# Nanobody substitutions against a Burkholderiales acetyltransferase

The target was an acetyltransferase (GNAT) family protein from Burkholderiales.

Target sequence: MSTPATTSRHQVCSPDAHVELSLNSEGGLAGYTVFNRLVELERRADRYLRAPHSKYDPAYQRRGLATAVYRWGLDAGLCLMTGARQSPGAHALWHALARRYELGYVDLRSKTLRYLGPQVRPQVLDDLHTRMILLGQGWTMDGFCAAAGMR

Starting nanobody, numbered sequentially along the chain: QVQLVESGGGLVQAGGSLRLSCAASERIDSFFAMGWFRQAPGKEREFVAAILPGADRRDYADSVKGRFTISRDNNKNTISLQMNSLKPEDTAVYYCAALSDFGPLSSEEWYDHWGQGTQVTVSS

Predicted structure:
């Protein structure tokens, strides 16, 4: 039993989130990607940084749908940050994206970000305060740190 | 209420230059992006240029690349458009716009704050 071969995207915006819905040719939901605002950060960082997550129907997984939406955001100049926990699929997606976009590690405590560098030790990776960030087109790490008010 | 006020429009000979400015009523680094659009008589409004106030990122319509330069001055809460090598087809009302939240930079429907416009007329 085959799934429809193509999807289209539909955008839904609210004050707290930007949602990209992926619809199949029959109008059914194939999945979604959400770019959540990071209410735990200073407002300077909130303008440029979002915490994305995706959920796709198994029939539509591993087709590059989430990757395409993440790249659309990054190519528009949006920066992305992981949550405290990642699924194996999300982890793989971020490593694939790091081939094209600058990746770095930050420490998130008390609503502030501290840059940890482009790589960190394994025990630092296991710390729930450690997050990965990906920079959108037009950003440098120094420029992002200045704009976000990072130490 | 966010207010955007354009200035610097006028009449100029083909091949000449003009510099537009847009003053914002609040910090421009509070927006995801700011940009310029233009509308010639009888035509739809079209994208000209955009800038991310927080990044070294500038986008241009193909028709103006190499001739127009968008810039920002975060301390003065302004963006500017330097227009060189002007052509009669650049004649239009130029609008400053701001995009408060993430979105496509060249899509006017996403910009939520607009100025009143300034007329640029390029004579042959």
């Amino acid at each position: 039993m085959s799934t429809p071969a193509t999807t289209s995207r539909h955008q839904v915006c609210s004050p707290d989130a930007h949602v990209e819905l992926s619809l199949n040719s029959e109008g059914g939901l194939a999945g979604y990607t959400v770019f959540n605002r990071l209410v735990e950060l200073e407002r300077r960082a909130d303008r440029y940084l979002r915490a994305p997550h995706s959920k796709y129907d198994p029939a539509y997984q591993r087709r590059g749908l989430a990757t395409a939406v993440y790249r659309w955001g990054l190519d528009a100049g949006l920066c992305l940050m992981t949550g405290a926990r990642q699924s194996p699929g999300a982890h793989a997606l971020w490593h694939a994206l790091a081939r094209r976009y600058e990746l770095g590690y930050v420490d998130l405590r008390s609503k502030t970000l501290r840059y940890l560098g482009p790589q960190v030790r394994p025990q630092v990776l296991d710390d729930l305060h450690t997050r990965m960030i990906l920079l959108g087109q037009g950003w440098t790490m120094d420029g992002f740190c200045a704009a976000a008010g990072m130490r | 209420q966010v207010q955007l006020v354009e200035s610097g429009g006028g009449l100029v000979q083909a091949g000449g230059s003009l510099r537009l400015s847009c003053a914002a009523s609040e910090r421009i680094d509070s927006f995801f992006a700011m940009g310029w659009f233009r509308q010639a008589p009888g035509k739809e409004r079209e994208f000209v240029a955009a800038i991310l106030p927080g990044a070294d990122r500038r986008d241009y319509a193909d028709s103006v690349k190499g001739r127009f330069t968008i810039s920002r001055d975060n301390n003065k809460n302004t963006i500017s458009l330097q227009m060189n090598s002007l052509k009669p087809e650049d004649t239009a009302v130029y609008y400053c716009a701001a995009l408060s939240d993430f979105g496509p930079l060249s899509s006017e429907e996403w910009y939520d704050h607009w100025g009143q416009g300034t007329q640029v007329t390029v004579s042959s």

Nothing was measured in the laboratory; all structures and effects on binding were predicted by a model.

## CDR1 and the middle of CDR3

Round 1 changed two CDR1 residues, D to S at position 29 and F to L at position 31. D29 had formed backbone hydrogen bonds with target R47 and Y48, while F31 only grazed Y48. The pair improved predicted binding and became the baseline. Neither new residue held a steady target contact, so the contacts did not explain the gain, and neither substitution could be credited alone.

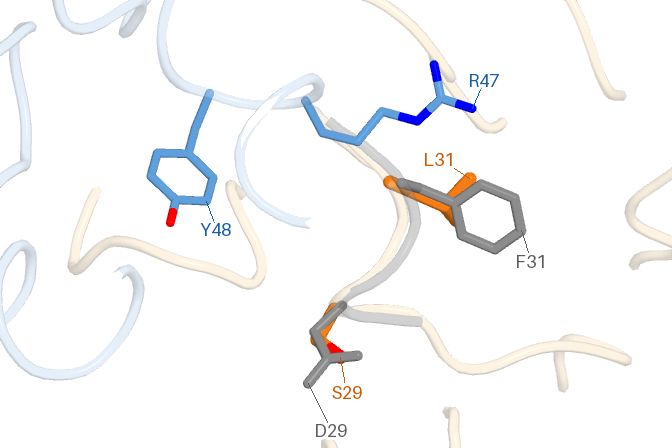
D to S at position 29 and F to L at position 31 near target R47 and Y48, with old side chains gray, new ones orange and target residues blue. Each close-up shows one of several predicted models, with close polar atoms joined by dashes; the discussion ignores those that don't recur across predictions.

Round 2 substituted G to A at position 103 in CDR3, where the glycine lightly touched target A76. The result was a worse predicted binder, and it was dropped. A103 made no lasting contact, and binder W110 lost its packing against target W72. Glycine allows backbone angles that other residues resist, so even a methyl group may have disturbed the loop.

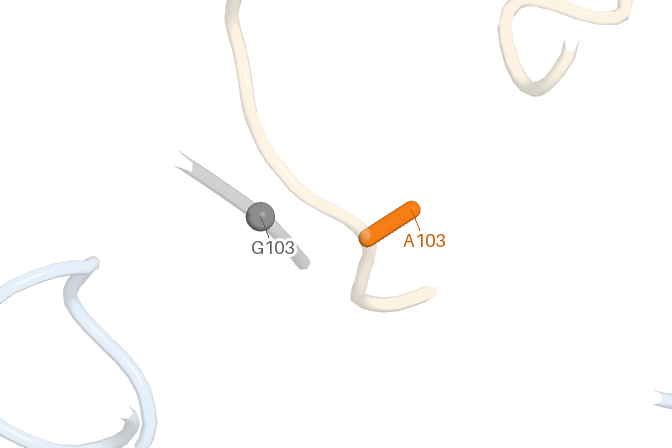
G to A at position 103, with no target residue close enough to be drawn.

## The target's A76–L78 patch and its neighbors

Round 3 combined F to Y at position 32 in CDR1 with L to A at position 52 in CDR2. F32 had rested against target A76, G77 and L78, and L52 against G77. Predicted affinity fell sharply relative to the baseline. The model could not place the variant reliably, leaving no contacts to interpret. Adding a hydroxyl and shortening a leucine could each have spoiled the fit to this nonpolar patch.

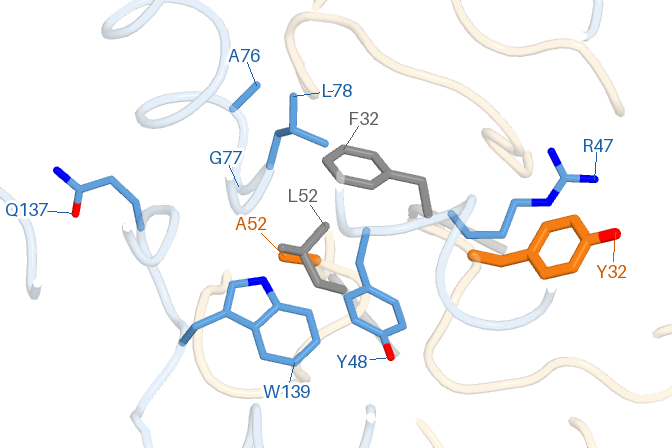
F to Y at position 32 and L to A at position 52, overlaid on the baseline pose with target A76, G77 and L78.

Round 4 paired F to Y at position 32 with D to N at position 56 in CDR2. F32 covered the same patch, and D56 shared a backbone-to-backbone hydrogen bond with target G138. The pair greatly weakened predicted binding, and no dependable complex emerged. Asparagine can make the same backbone bond, which cast suspicion on the tyrosine, although losing the aspartate's charge might also have mattered.

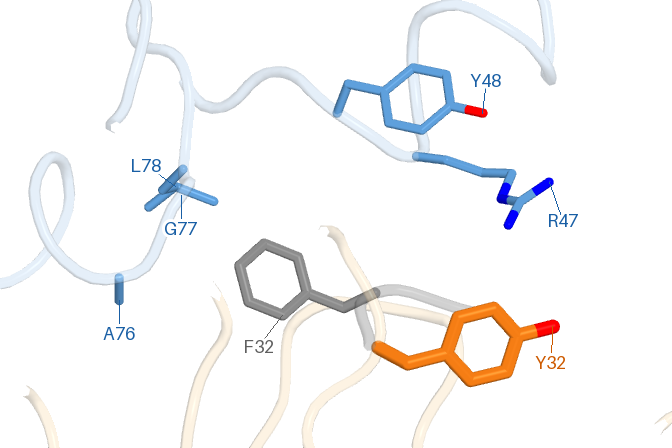
F to Y at position 32 beside target R47, Y48, A76, G77 and L78.

Round 5 introduced S to L at position 30 in CDR1 and D to T at position 56. In the baseline, S30 made a backbone hydrogen bond with target R47, and D56 made its bond with G138. This gave a much worse predicted binder, with an uncertain binding position. A bulky leucine or a beta-branched threonine might have shifted those backbones, but the two effects could not be separated.

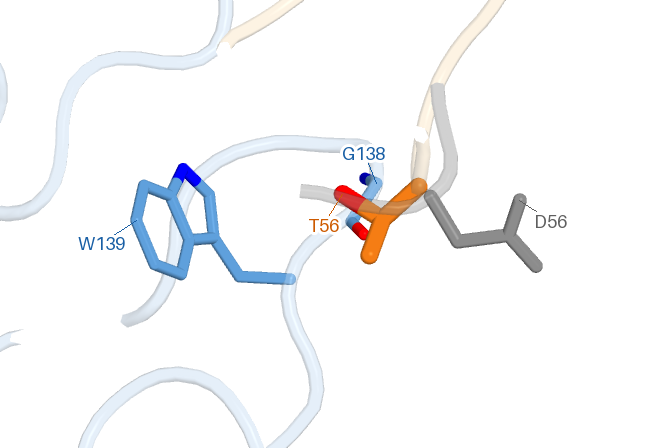
D to T at position 56, overlaid on the baseline pose with target G138 and W139.

Round 6 made two conservative substitutions, R to K at position 57 in CDR2 and F to Y at position 102 in CDR3. R57 had hydrogen-bonded to the backbone of target D75 and Q137 while lying along Q137 and G138. F102 sat among target H18, F35, W72 and L78. Modelled affinity fell steeply, and no trustworthy pose was found. Lysine keeps the charge but lacks arginine's broad, flat array of hydrogen-bond donors, and tyrosine brings a polar group into largely nonpolar surroundings. Either could have been responsible.

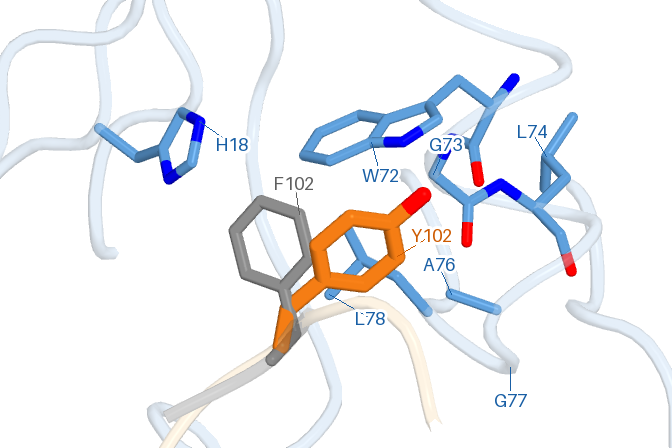
F to Y at position 102, overlaid on the baseline pose among target residues including H18, W72 and L78.

Round 7 tested F to Y at position 32 alone, altering the ring that covered target A76, G77 and L78. The substitution severely weakened predicted binding and left the model without a reliable complex. One hydroxyl probably found neither room nor a hydrogen-bond partner there. That was enough to account for rounds 3 and 4, so those rounds said little about their substitutions at positions 52 and 56.

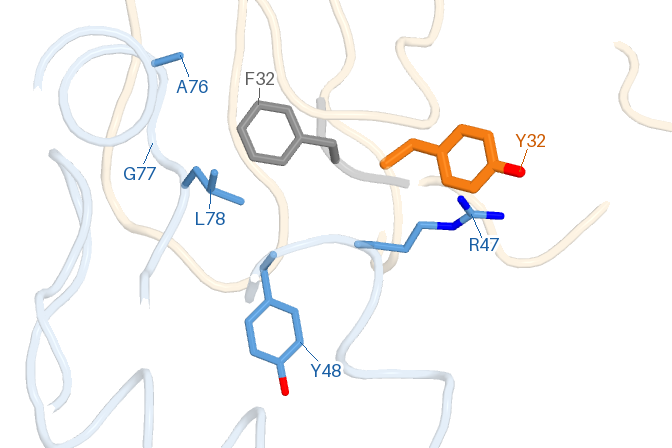
F to Y at position 32, overlaid on the baseline pose with target Y48, A76, G77 and L78.

## The target's strands and the CDR2 loop

Round 8 substituted W to D at position 110 in CDR3. The tryptophan had spread across target Q11 and H18, both on strands, and W72 on a helix. The variant was a far worse predicted binder and could not be positioned with confidence. Aspartate is small, charged and costly to remove from water, so it probably could not replace the broad surface of the indole ring.

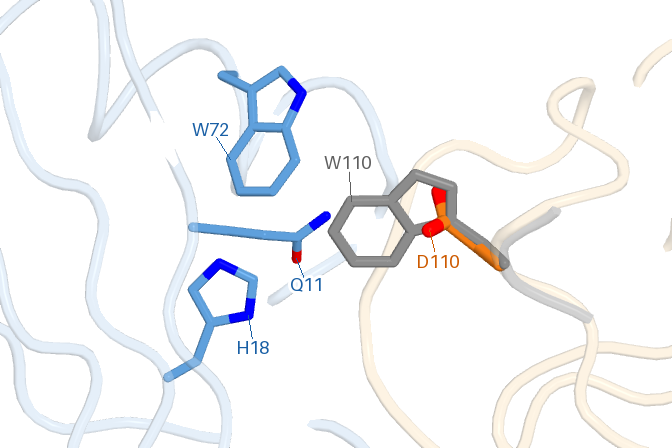
W to D at position 110, overlaid on the baseline pose with target Q11, H18 and W72.

Round 9 combined A to L at position 55 in CDR2 with D to W at position 101 in CDR3. A55 had nestled against target W139, and D101 formed salt bridges with target R37 and R50. Computed affinity dropped far below the baseline, with no well-defined pose. Removing an acid from two arginines was a plausible cause, but so was crowding W139 with a larger side chain.

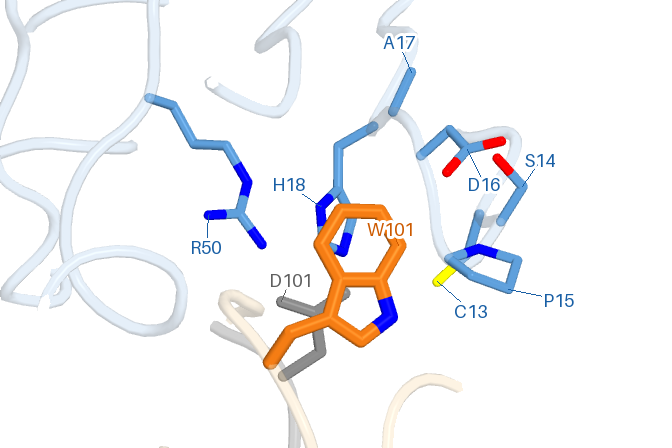
D to W at position 101, with target C13, H18, R50 and nearby residues.

Round 10 changed P to N at position 53 in CDR2, where the proline had no consistent contact with the target. The substitution greatly improved predicted binding and joined the round 1 pair in a new baseline. N53 only brushed target R47, which seemed too little to explain so large a gain. Proline restricts the backbone and has no amide hydrogen, so replacing it may have let CDR2 adopt a better-fitting shape.

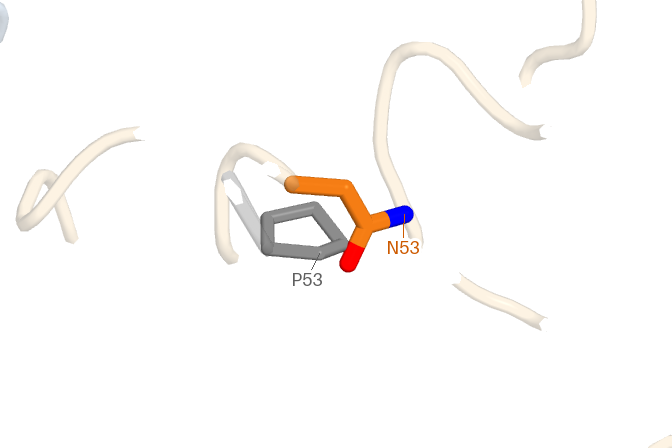
P to N at position 53, with no target residue near enough to be shown.

Round 11 brought together A to R at position 55 and G to L at position 103. A55 lay against target W139, and G103 skimmed target A76. The outcome was a much worse predicted binder whose placement was unresolved. Both substitutions put large side chains where very small ones had been. Round 2 had already suggested that position 103 resisted enlargement, so the arginine's share remained unknown.

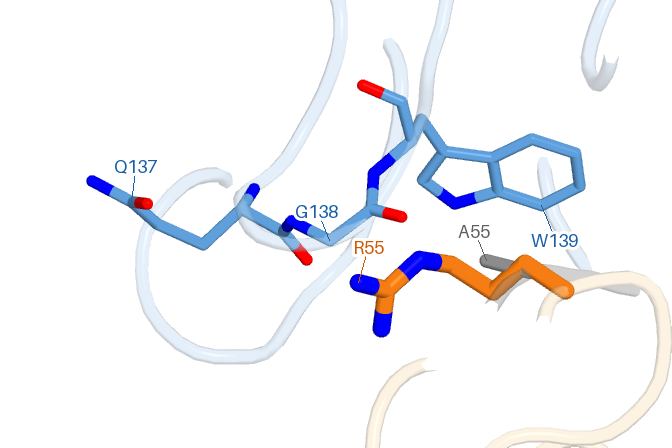
A to R at position 55, overlaid on the baseline pose with target Q137, G138 and W139.

## Around target R47, A76 and W72

Round 12 substituted S to E at position 30, which in the current baseline made only marginal contact with target R47. Predicted affinity stayed about level, and the serine was kept. E30 formed a backbone hydrogen bond with R47, but no salt bridge appeared. Placing an acid near an arginine was not enough, perhaps because water competed for both charges.

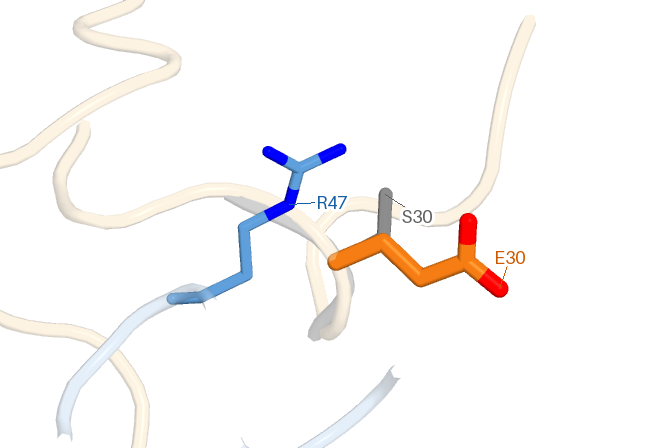
S to E at position 30 beside target R47.

Round 13 changed L to F at position 105 in CDR3, where the leucine just reached target A76. The substitution strongly weakened predicted binding. F105 did settle against A76, and elsewhere binder F32 gained contact with target Y48, binder D101 a salt bridge with target R37, and binder W110 contact with target C13. However, F32 lost A76, and binder F102 lost target F35. The larger ring seemed to have displaced well-seated aromatic residues, at a cost the new contacts did not repay.

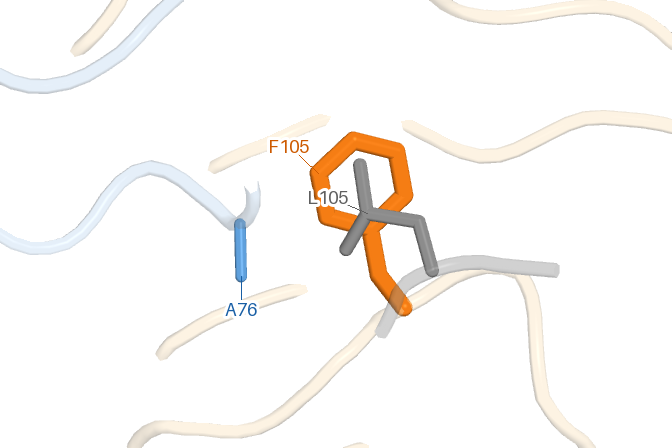
L to F at position 105 beside target A76.

Round 14 tried G to T at position 103, again replacing the glycine that grazed target A76. This made a far worse predicted binder. T103 had no steady target contact. Binder W110 gained a hydrogen bond to target Q11 and contact with C13 but lost W72, while binder F32 lost target A76 and G77. Together with the alanine and leucine variants, this suggested that a side chain at position 103 distorted CDR3 and unseated other parts of the interface.

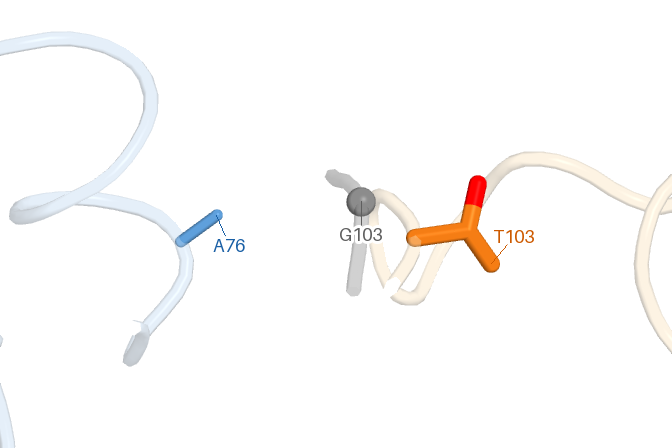
G to T at position 103 near target A76.

Round 15 substituted S to G at position 30, removing a side chain from a residue that only skimmed target R47. Modelled affinity was essentially unchanged, and the baseline stood. G30 kept the same faint contact. With serine, glutamate and glycine performing alike, this side chain appeared to contribute little, although the leucine of round 5 was never tested alone.

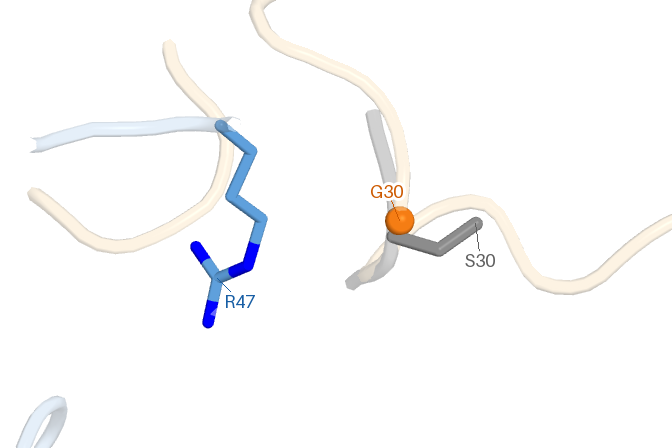
S to G at position 30 beside target R47.

Round 16 paired G to S at position 54 in CDR2 with F to Y at position 102. G54 had lightly touched target W139, while F102 was surrounded by target H18, F35, R50, W72 and L78. The pair greatly weakened predicted binding, and no credible pose was obtained. Tyrosine at position 102 had now appeared in two heavy losses, suggesting that its hydroxyl fitted poorly. It always had a partner substitution, however, and losing the flexibility of G54 might also have hurt.

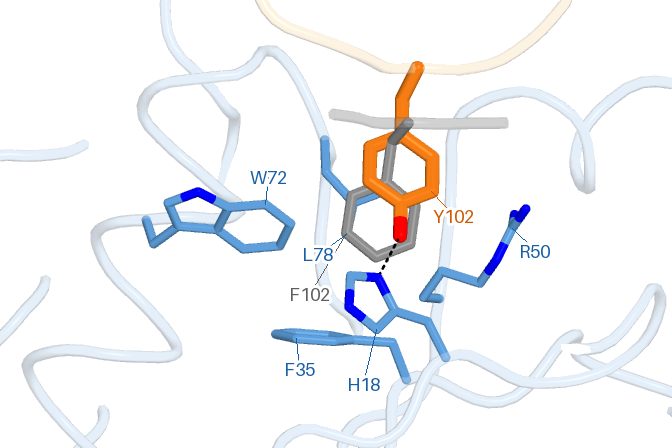
F to Y at position 102 among target H18, F35, R50, W72 and L78.

## The whole interface

The best design came from round 10 and carried D to S at position 29, F to L at position 31 and P to N at position 53. It was predicted to bind far better than the starting nanobody, with a confidently modelled interface in which S29 made a backbone hydrogen bond with target R47.

Final sequence: QVQLVESGGGLVQAGGSLRLSCAASERISSLFAMGWFRQAPGKEREFVAAILNGADRRDYADSVKGRFTISRDNNKNTISLQMNSLKPEDTAVYYCAALSDFGPLSSEEWYDHWGQGTQVTVSS

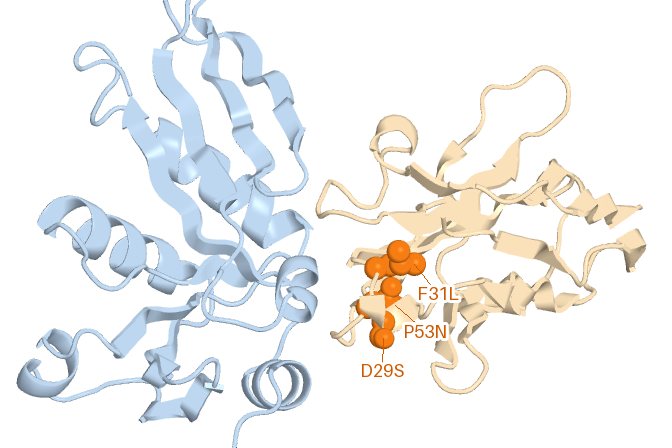
The whole final complex, with the target pale blue, the binder pale orange and side chains that differ from the start as orange spheres.

The predictions favored a binder built around three aromatic side chains: F32 on target A76, G77 and L78, F102 among target H18, F35, R50, W72 and L78, and W110 across target Q11, H18 and W72. Nonpolar support came from binder L52 on target G77, A55 on target W139 and P104 on target W72. For polar contacts, the favored design kept an acid at position 101 facing target R50, and arginine at position 57 reaching the backbone of target D75 and Q137. Substitutions at positions 52, 55, 57, 101 and 102 were only tested in pairs, so those preferences were less certain.

The predictions argued against tyrosine at position 32, aspartate at 110, phenylalanine at 105 and replacing the glycine at 103. Position 30 tolerated glutamate or glycine without benefit. Overall, they favored leaving the aromatic core intact and adjusting loop residues at its edge, most clearly with asparagine in place of proline at position 53.